The target was an ester cyclase from a Betaproteobacteria bacterium, possibly a single domain of it: MAAIQWTDVAQRLKWEATPEGYDRIRTVWLKHCDTELRQDMEGLLSTLTDDCVYTVLRTTATGATRQRWDGQEGARAFYTALFQAFPDQNWQPEAVVMGPQGVFSAVVLNARQVAPWAGIAPTGQTVSIRMFVYFIWAPDKGKFGGEVVYIAPIAE

The starting design was a 68-residue minibinder: MSESEEVVEDAMGMVVLFVPPALRDPHKRRIFREFVEEVREILRRYLRESPDYEERERLLEDALEALR

This is the structural model for those sequences.
């Protein structure tokens, strides 16, 4: 089952943008990014709902695949794998769009990959991985309900 | 629904949610166009025979036109 439901999209498109709502989303998103870059697992998980879902989308030689992690334990596993694979990571967003529906970011990760991650085998060398990320805003909890991450094809 | 179809469905949801607010910024338009082009490649390469192909292709083409 796809991570994004069209009935939910229709609801989110009706949500109104307000300065207070934007400030709340921006504050939580910035904490999420800061704690992720510092590899502060407890701070990072504190920005996520209890029932959060992480979804990774990527292409393969024969099609496209998706991988899913559920809940706080799932998010912990997702980020544990990320930090183990890229211990020296320092990514920067290329573009960010924020609204009441959530946050879209395009980021490029440039780091040496030392363990498997998202179905990608390590080479021990620096990789450049572009990701398009939807952060799912949960206004009733004031946190993100997870992420949908599209991994762009690796150039090399 | 196949796994490739689920990937395209999720990516199209992201397009619908975020293309309109990106349109005012030439940098964001370029980035989103690159994203939409990636999704269209999956559709064309792996899902050409799907019954929803034409509807999905049209949605992505409309997004690319808006992002020019």
């Amino acid at each position: 089952m796809a991570a994004i439901q069209w009935t939910d999209v229709a609801q989110r498109l009706k949500w109104e943008a307000t300065p207070e709502g934007y400030d709340r989303i921006r504050t939580v998103w910035l904490k999420h990014c800061d704690t992720e870059l510092r590899q502060d697992m407890e701070g990072l998980l504190s920005t996520l709902t209890d029932d959060c879902v992480y979804t990774v989308l990527r292409t393969t030689a024969t099609g496209a695949t998706r991988q899913r992690w559920d809940g706080q334990e799932g998010a912990r596993a997702f980020y544990t794998a990320l930090f183990q694979a890229f211990p020296d990571q320092n990514w920067q967003p290329e573009a960010v769009v924020m609204g009441p529906q959530g946050v879209f970011s395009a980021v490029v990760l440039n780091a040496r990959q030392v363990a498997p991650w998202a179905g990608i085998a390590p080479t021990g060398q620096t990789v450049s991985i572009r990701m398009f990320v939807y952060f799912i805003w949960a206004p009733d909890k004031g946190k993100f309900g997870g992420e949908v991450v599209y991994i762009a094809p690796i150039a090399e | 629904m196949s796994e490739s179809e689920e990937v395209v469905e999720d990516a199209m949801g992201m397009v619908v949610l975020f293309v309109p607010p990106a349109l005012r910024d030439p940098h964001k338009r370029r980035i989103f166009r690159e994203f939409v082009e990636e999704v269209r490649e999956i559709l064309r390469r792996y899902l050409r025979e799907s019954p929803d192909y034409e509807e999905r292709e049209r949605l992505l083409e409309d997004a690319l036109e808006a992002l020019r």

The site centred on the target's strands, with a largely hydrophobic patch formed by V97, F104, F132, Y134, V148 and Y150. Around it lay the target's N-terminal stretch, including W6 and V9, and a loop running from T60 to G63. The binder met this surface with its first two helices.

Every structure and binding effect described here came from computation, not experiment. A script chose the substitutions, making each mutant from the best design so far, called the working design.

## Mutant 1

The binder variant with E9→M, M14→Y and F32→G was predicted to be severely impaired. No reliable complex emerged, leaving only the old contacts as clues. E9 had hydrogen-bonded to target W6, M14 had nestled among target F104, F132, Y134 and V148, and F32 had rested on target V97 and F104. Tyrosine may have crowded the patch while glycine left a gap and loosened helix 2, but the effects could not be separated.

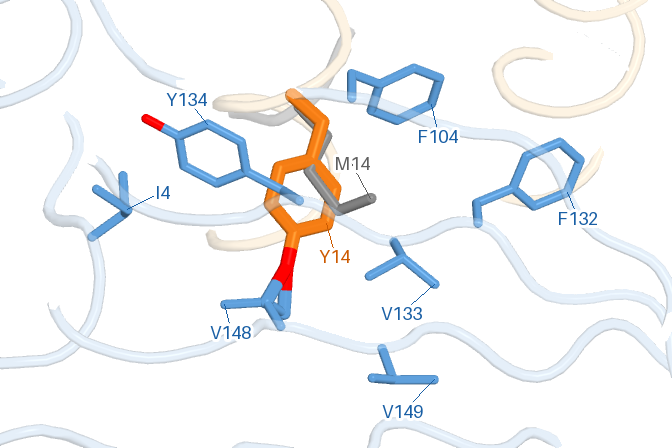
M14→Y beside target F104, F132, Y134 and V148, with the old side chain gray, the new one orange and target residues blue. In every panel, a dashed line is a polar contact in that particular model; the text goes by what most predictions agree on, which may be fewer bonds.

## Mutant 2

Against the target, the V39→R form was predicted to perform far worse than the working design. V39, in binder helix 2, had made no steady target contact, and the mutant could not be placed with confidence, so contacts offered no explanation. Possibly a long, charged side chain did not fit where a compact hydrophobic one had supported the helices.

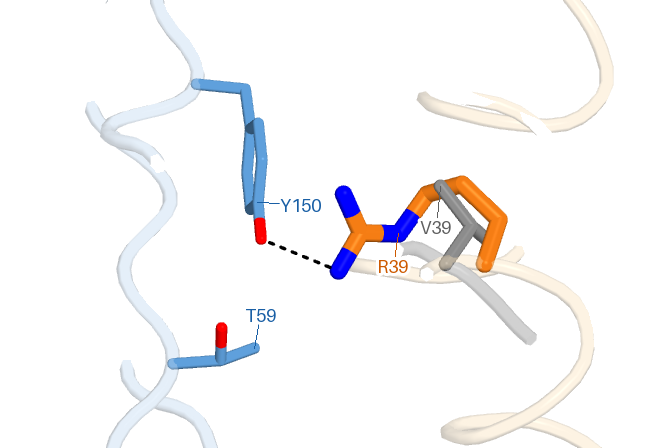
V39→R with target T59 and Y150.

## Mutant 3

A binder with E3→F, E6→M and Y46→K was a much weaker predicted hit. In helix 1, F3 touched target A64 in place of E3's packing on T65 and hydrogen bond to the R66 backbone. M6 still touched target R66 but could not form a salt bridge. In helix 2, K46 hardly reached the target's T60–G63 loop, which tyrosine had held. Both ends of that neighbourhood seemed to loosen together, so no single substitution could be blamed.

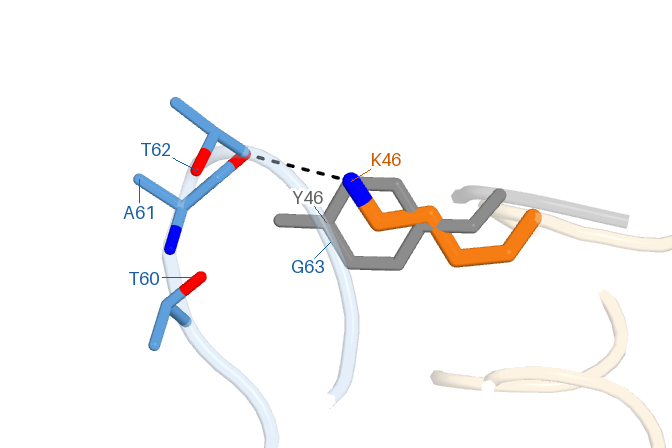
Y46→K with target T60, A61, T62 and G63.

## Mutant 4

The verdict on E6→Y, M14→F and K28→Y was a large predicted loss, with no trustworthy binding pose. The binder gave up E6, salt-bridged to target R66, and K28, hydrogen-bonded to the backbone of target V96. A rigid ring also replaced the pliable M14. This was another failure with an aromatic at binder position 14, though again in company.

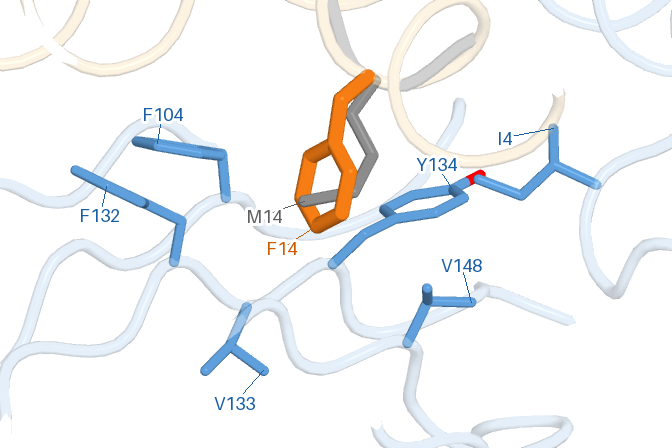
M14→F among target F104, F132, Y134 and V148.

## Mutant 5

The form carrying V16→L, H27→Y and F32→Y fared far worse than the working design in the prediction. Binder L16 kept target V9 but lost W6, and Y27 lost histidine's hydrogen bond to the backbone of target E94. Y32 retained its packing and added a hydrogen bond to the backbone of target F104, while binder E6 lost its salt bridge. The added bond did not rescue the combination.

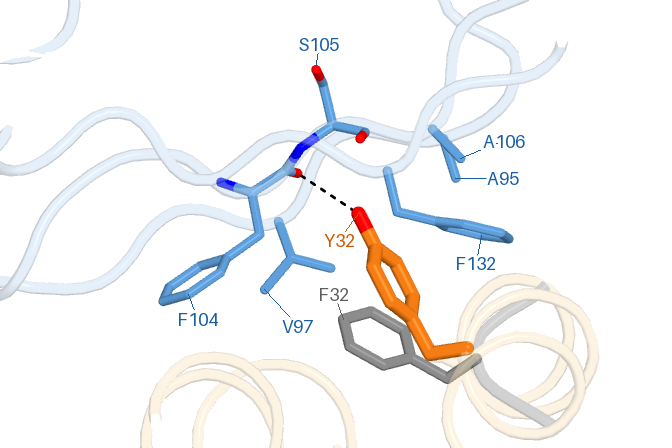
F32→Y with target A95, V97, F104 and A106.

## Mutant 6

With E3→G, F18→R and F35→D, the binder was a far weaker predicted hit and found no dependable pose. Binder F18 had lain against target V97, Q101 through F104, and Y134, while F35 had covered target F104, F132 and Y150. Charges probably suited this greasy surface poorly, since burying them means stripping away water. The loss of E3's side chain may have contributed too.

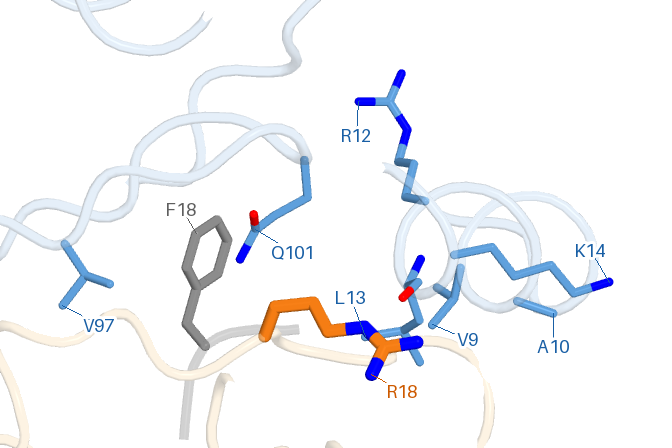
F18→R, with the mutant laid onto the earlier design's pose, near target L13, V97 and Q101.

## Mutant 7

The R45→Q variant was predicted to make little difference. Neither arginine nor glutamine at this spot in binder helix 2 touched the target steadily, which plausibly explains why the charge could go. The starting sequence remained the working design.

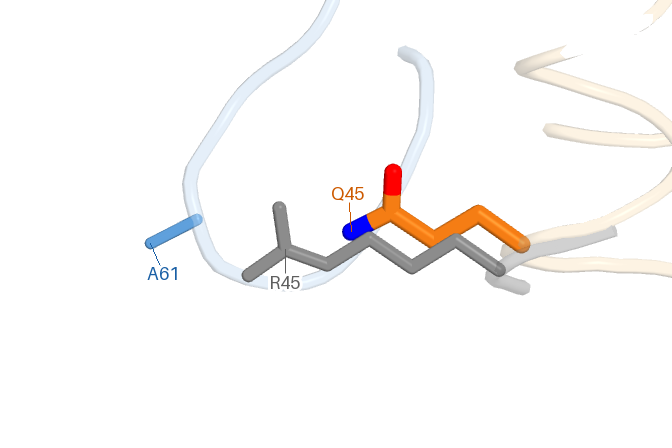
R45→Q near target A61.

## Mutant 8

The form with E6→D, M14→I and E34→R performed on a par with the working design in the model and was not kept. Binder D6 preserved the salt bridge to target R66. I14 held target F104, Y134 and V148 but lost F132. R34 traded a salt bridge with target R130 for one with E94 and touched F132, although it now sat near R130's like charge. These changes may have been individually mild or may have offset one another.

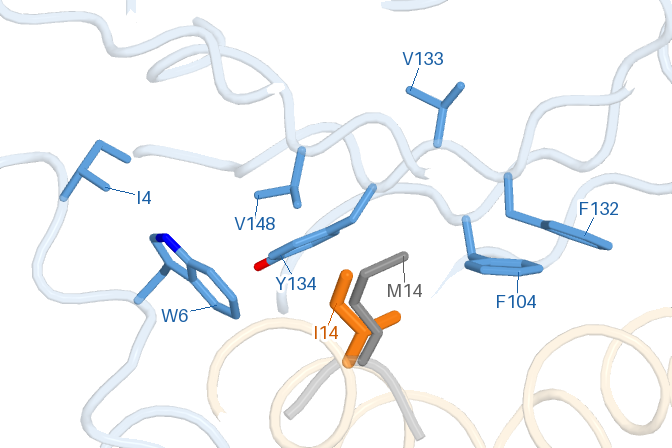
M14→I among target F104, F132, Y134 and V148.

## Mutant 9

A binder with F32→S was a weaker predicted hit. Phenylalanine in helix 2 had packed against target V97 and F104, whereas serine made no lasting contact. New contacts elsewhere, including binder L17 with target R12, did not compensate. This lone substitution suggested that the ring supplied useful hydrophobic cover.

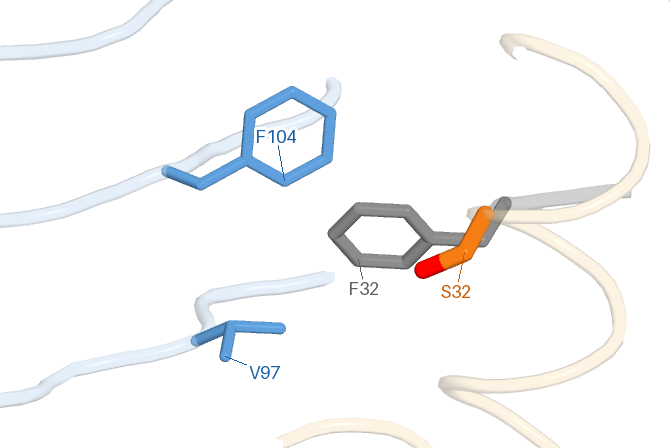
F32→S with target V97 and F104.

## Mutant 10

The A11→W variant was predicted to be strongly detrimental. Alanine in binder helix 1 had only grazed target L57. Tryptophan packed against both L57 and Y150, but binder I42 lost its own contact with target Y150. The large ring probably wedged into space that the binder needed to sit flush.

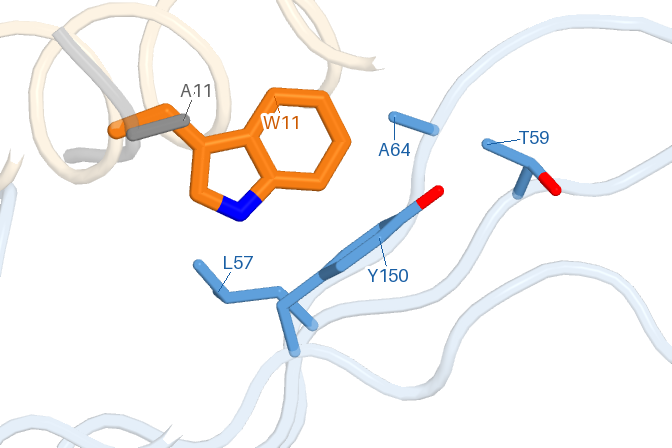
A11→W with target L57, T59, A64 and Y150.

## Mutant 11

Against the target, the Y46→F form was predicted to outperform the working design, and it took over that role. Removing the hydroxyl cost the hydrogen bonds to the backbone of target T60 and A61, but the ring now packed on T59 and A61 as well as T62 and G63. Binder R45 gained a hydrogen bond to the A61 backbone, while binder E6 let go of target M1. The loop seemed to reward a well-seated ring more than tyrosine's hydrogen bonds.

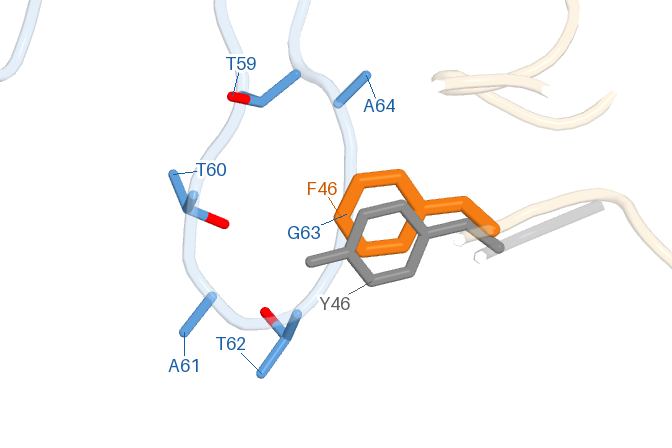
Y46→F against target T59 through A64.

## Mutant 12

Adding E3→V gave a weaker predicted hit than the new working design. Valine still touched target T65 but lost the hydrogen bond to the R66 backbone. Binder V7 also slipped off target T65 and R66, although binder E6 regained target M1. Glutamate probably helped pin the start of helix 1 to this strand.

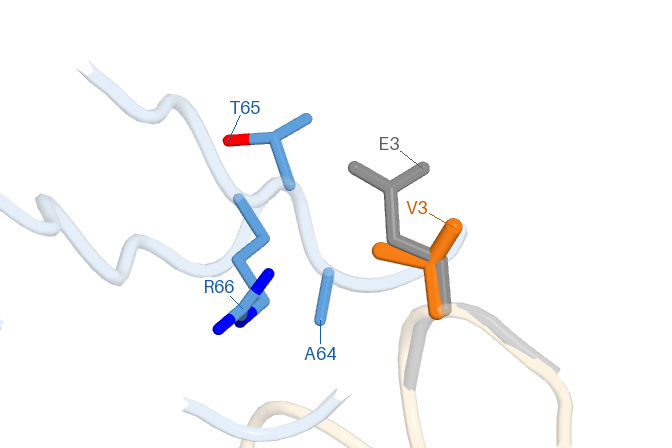
E3→V with target A64, T65 and R66.

## Mutant 13

The combination of S4→T, K28→D and L59→I was predicted to be beneficial, and all three were carried forward. Binder T4 kept serine's hydrogen bond to the backbone of target A64 and added packing on G63 and A64, plausibly through its extra methyl group. D28 lost the bond to target V96 but stayed against V97, and binder R24 gained a bond to the backbone of target M98. I59, in helix 3, had no steady target contact, and binder F46 lost target T59. Which substitution earned the gain remained unresolved.

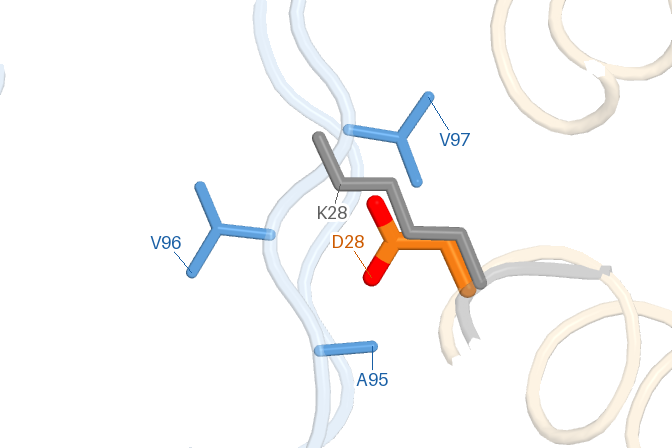
K28→D with target A95, V96 and V97.

## Mutant 14

The form with E3→K, E6→D and I42→Y was predicted to fall short of the working design. Binder K3 lost steady contact with the target, while D6 engaged target M1 and A2. Y42 kept target T59 but exchanged Y150 for A64. Binder T4 came off target A64, and binder V7 off T65. As with E3→V, the start of helix 1 appeared to lose its hold, though the bulkier Y42 could also have been responsible.

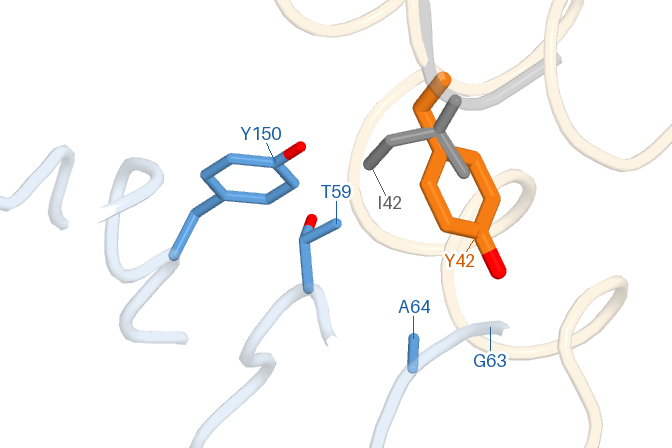
I42→Y with target T59, G63, A64 and Y150.

## Mutant 15

The binder with D10→F, M12→T and R24→K was a weaker hit in the prediction. F10 reached into the hydrophobic patch, touching target F104, Y134, V148 and Y150. It gave up aspartate's hydrogen bonds to the backbone of target A3 and I4, along with a salt bridge to R66 that binder E6 took over. T12 lost target W6, and K24 lost target M98. The new packing apparently could not repay these combined losses.

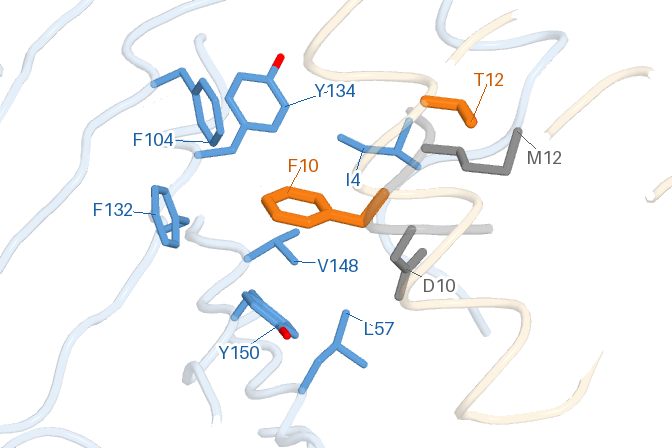
D10→F and M12→T with target I4, L57, F104, Y134, V148 and Y150.

## Mutant 16

The T4→D, H27→F and F46→V variant was predicted to be highly detrimental. Binder D4 only brushed target A64, F27 could not supply histidine's hydrogen bond to target E94, and V46 no longer held the target's A61–G63 loop. Valine was probably too short for the ring's job, but all three positions lost their hold at once.

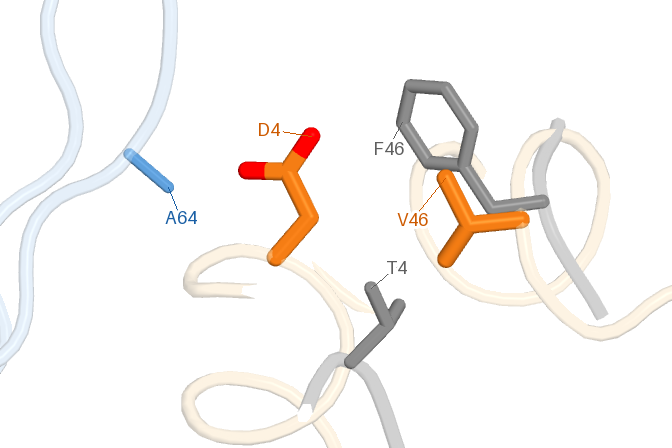
F46→V and T4→D near target A64, with the old binder laid onto the new pose.

## What the target wants

The best design was mutant 13, carrying S4→T, K28→D, Y46→F and L59→I. It ranked above the start, and its interface was predicted with confidence. Its sequence was: MSETEEVVEDAMGMVVLFVPPALRDPHDRRIFREFVEEVREILRRFLRESPDYEERERILEDALEALR

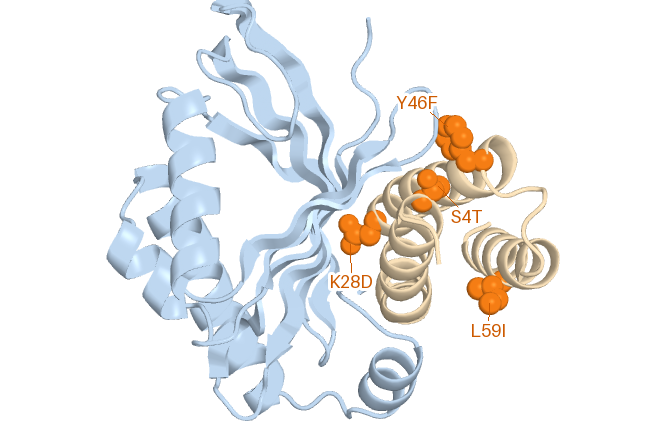
The final complex, with the target pale blue, the binder pale orange and side chains that differ from the start as orange spheres.

The predictions favored a hydrophobic centre, with binder M14, L17, F18, F32 and F35 covering the patch around target F104 and Y134. F32 had the most direct support, since serine alone was a setback. Position 14 tolerated isoleucine in one combination, while aromatics there, and charges at 18 and 35, appeared only in failing combinations. Nearby, binder V7 and I42 packed on the strands around target L57 and T59, and phenylalanine was the preferred residue against the loop at binder position 46.

Around the rim, the predictions favored polar side chains able to reach the target's backbone: binder E3 to R66, T4 to A64, D10 to A3 and I4, R24 to M98 and H27 to E94. Of these, only E3 was tested alone. The clearest things to avoid were tryptophan at binder position 11 and arginine at 39, where small hydrophobic residues with little or no target contact proved costly to replace in the models.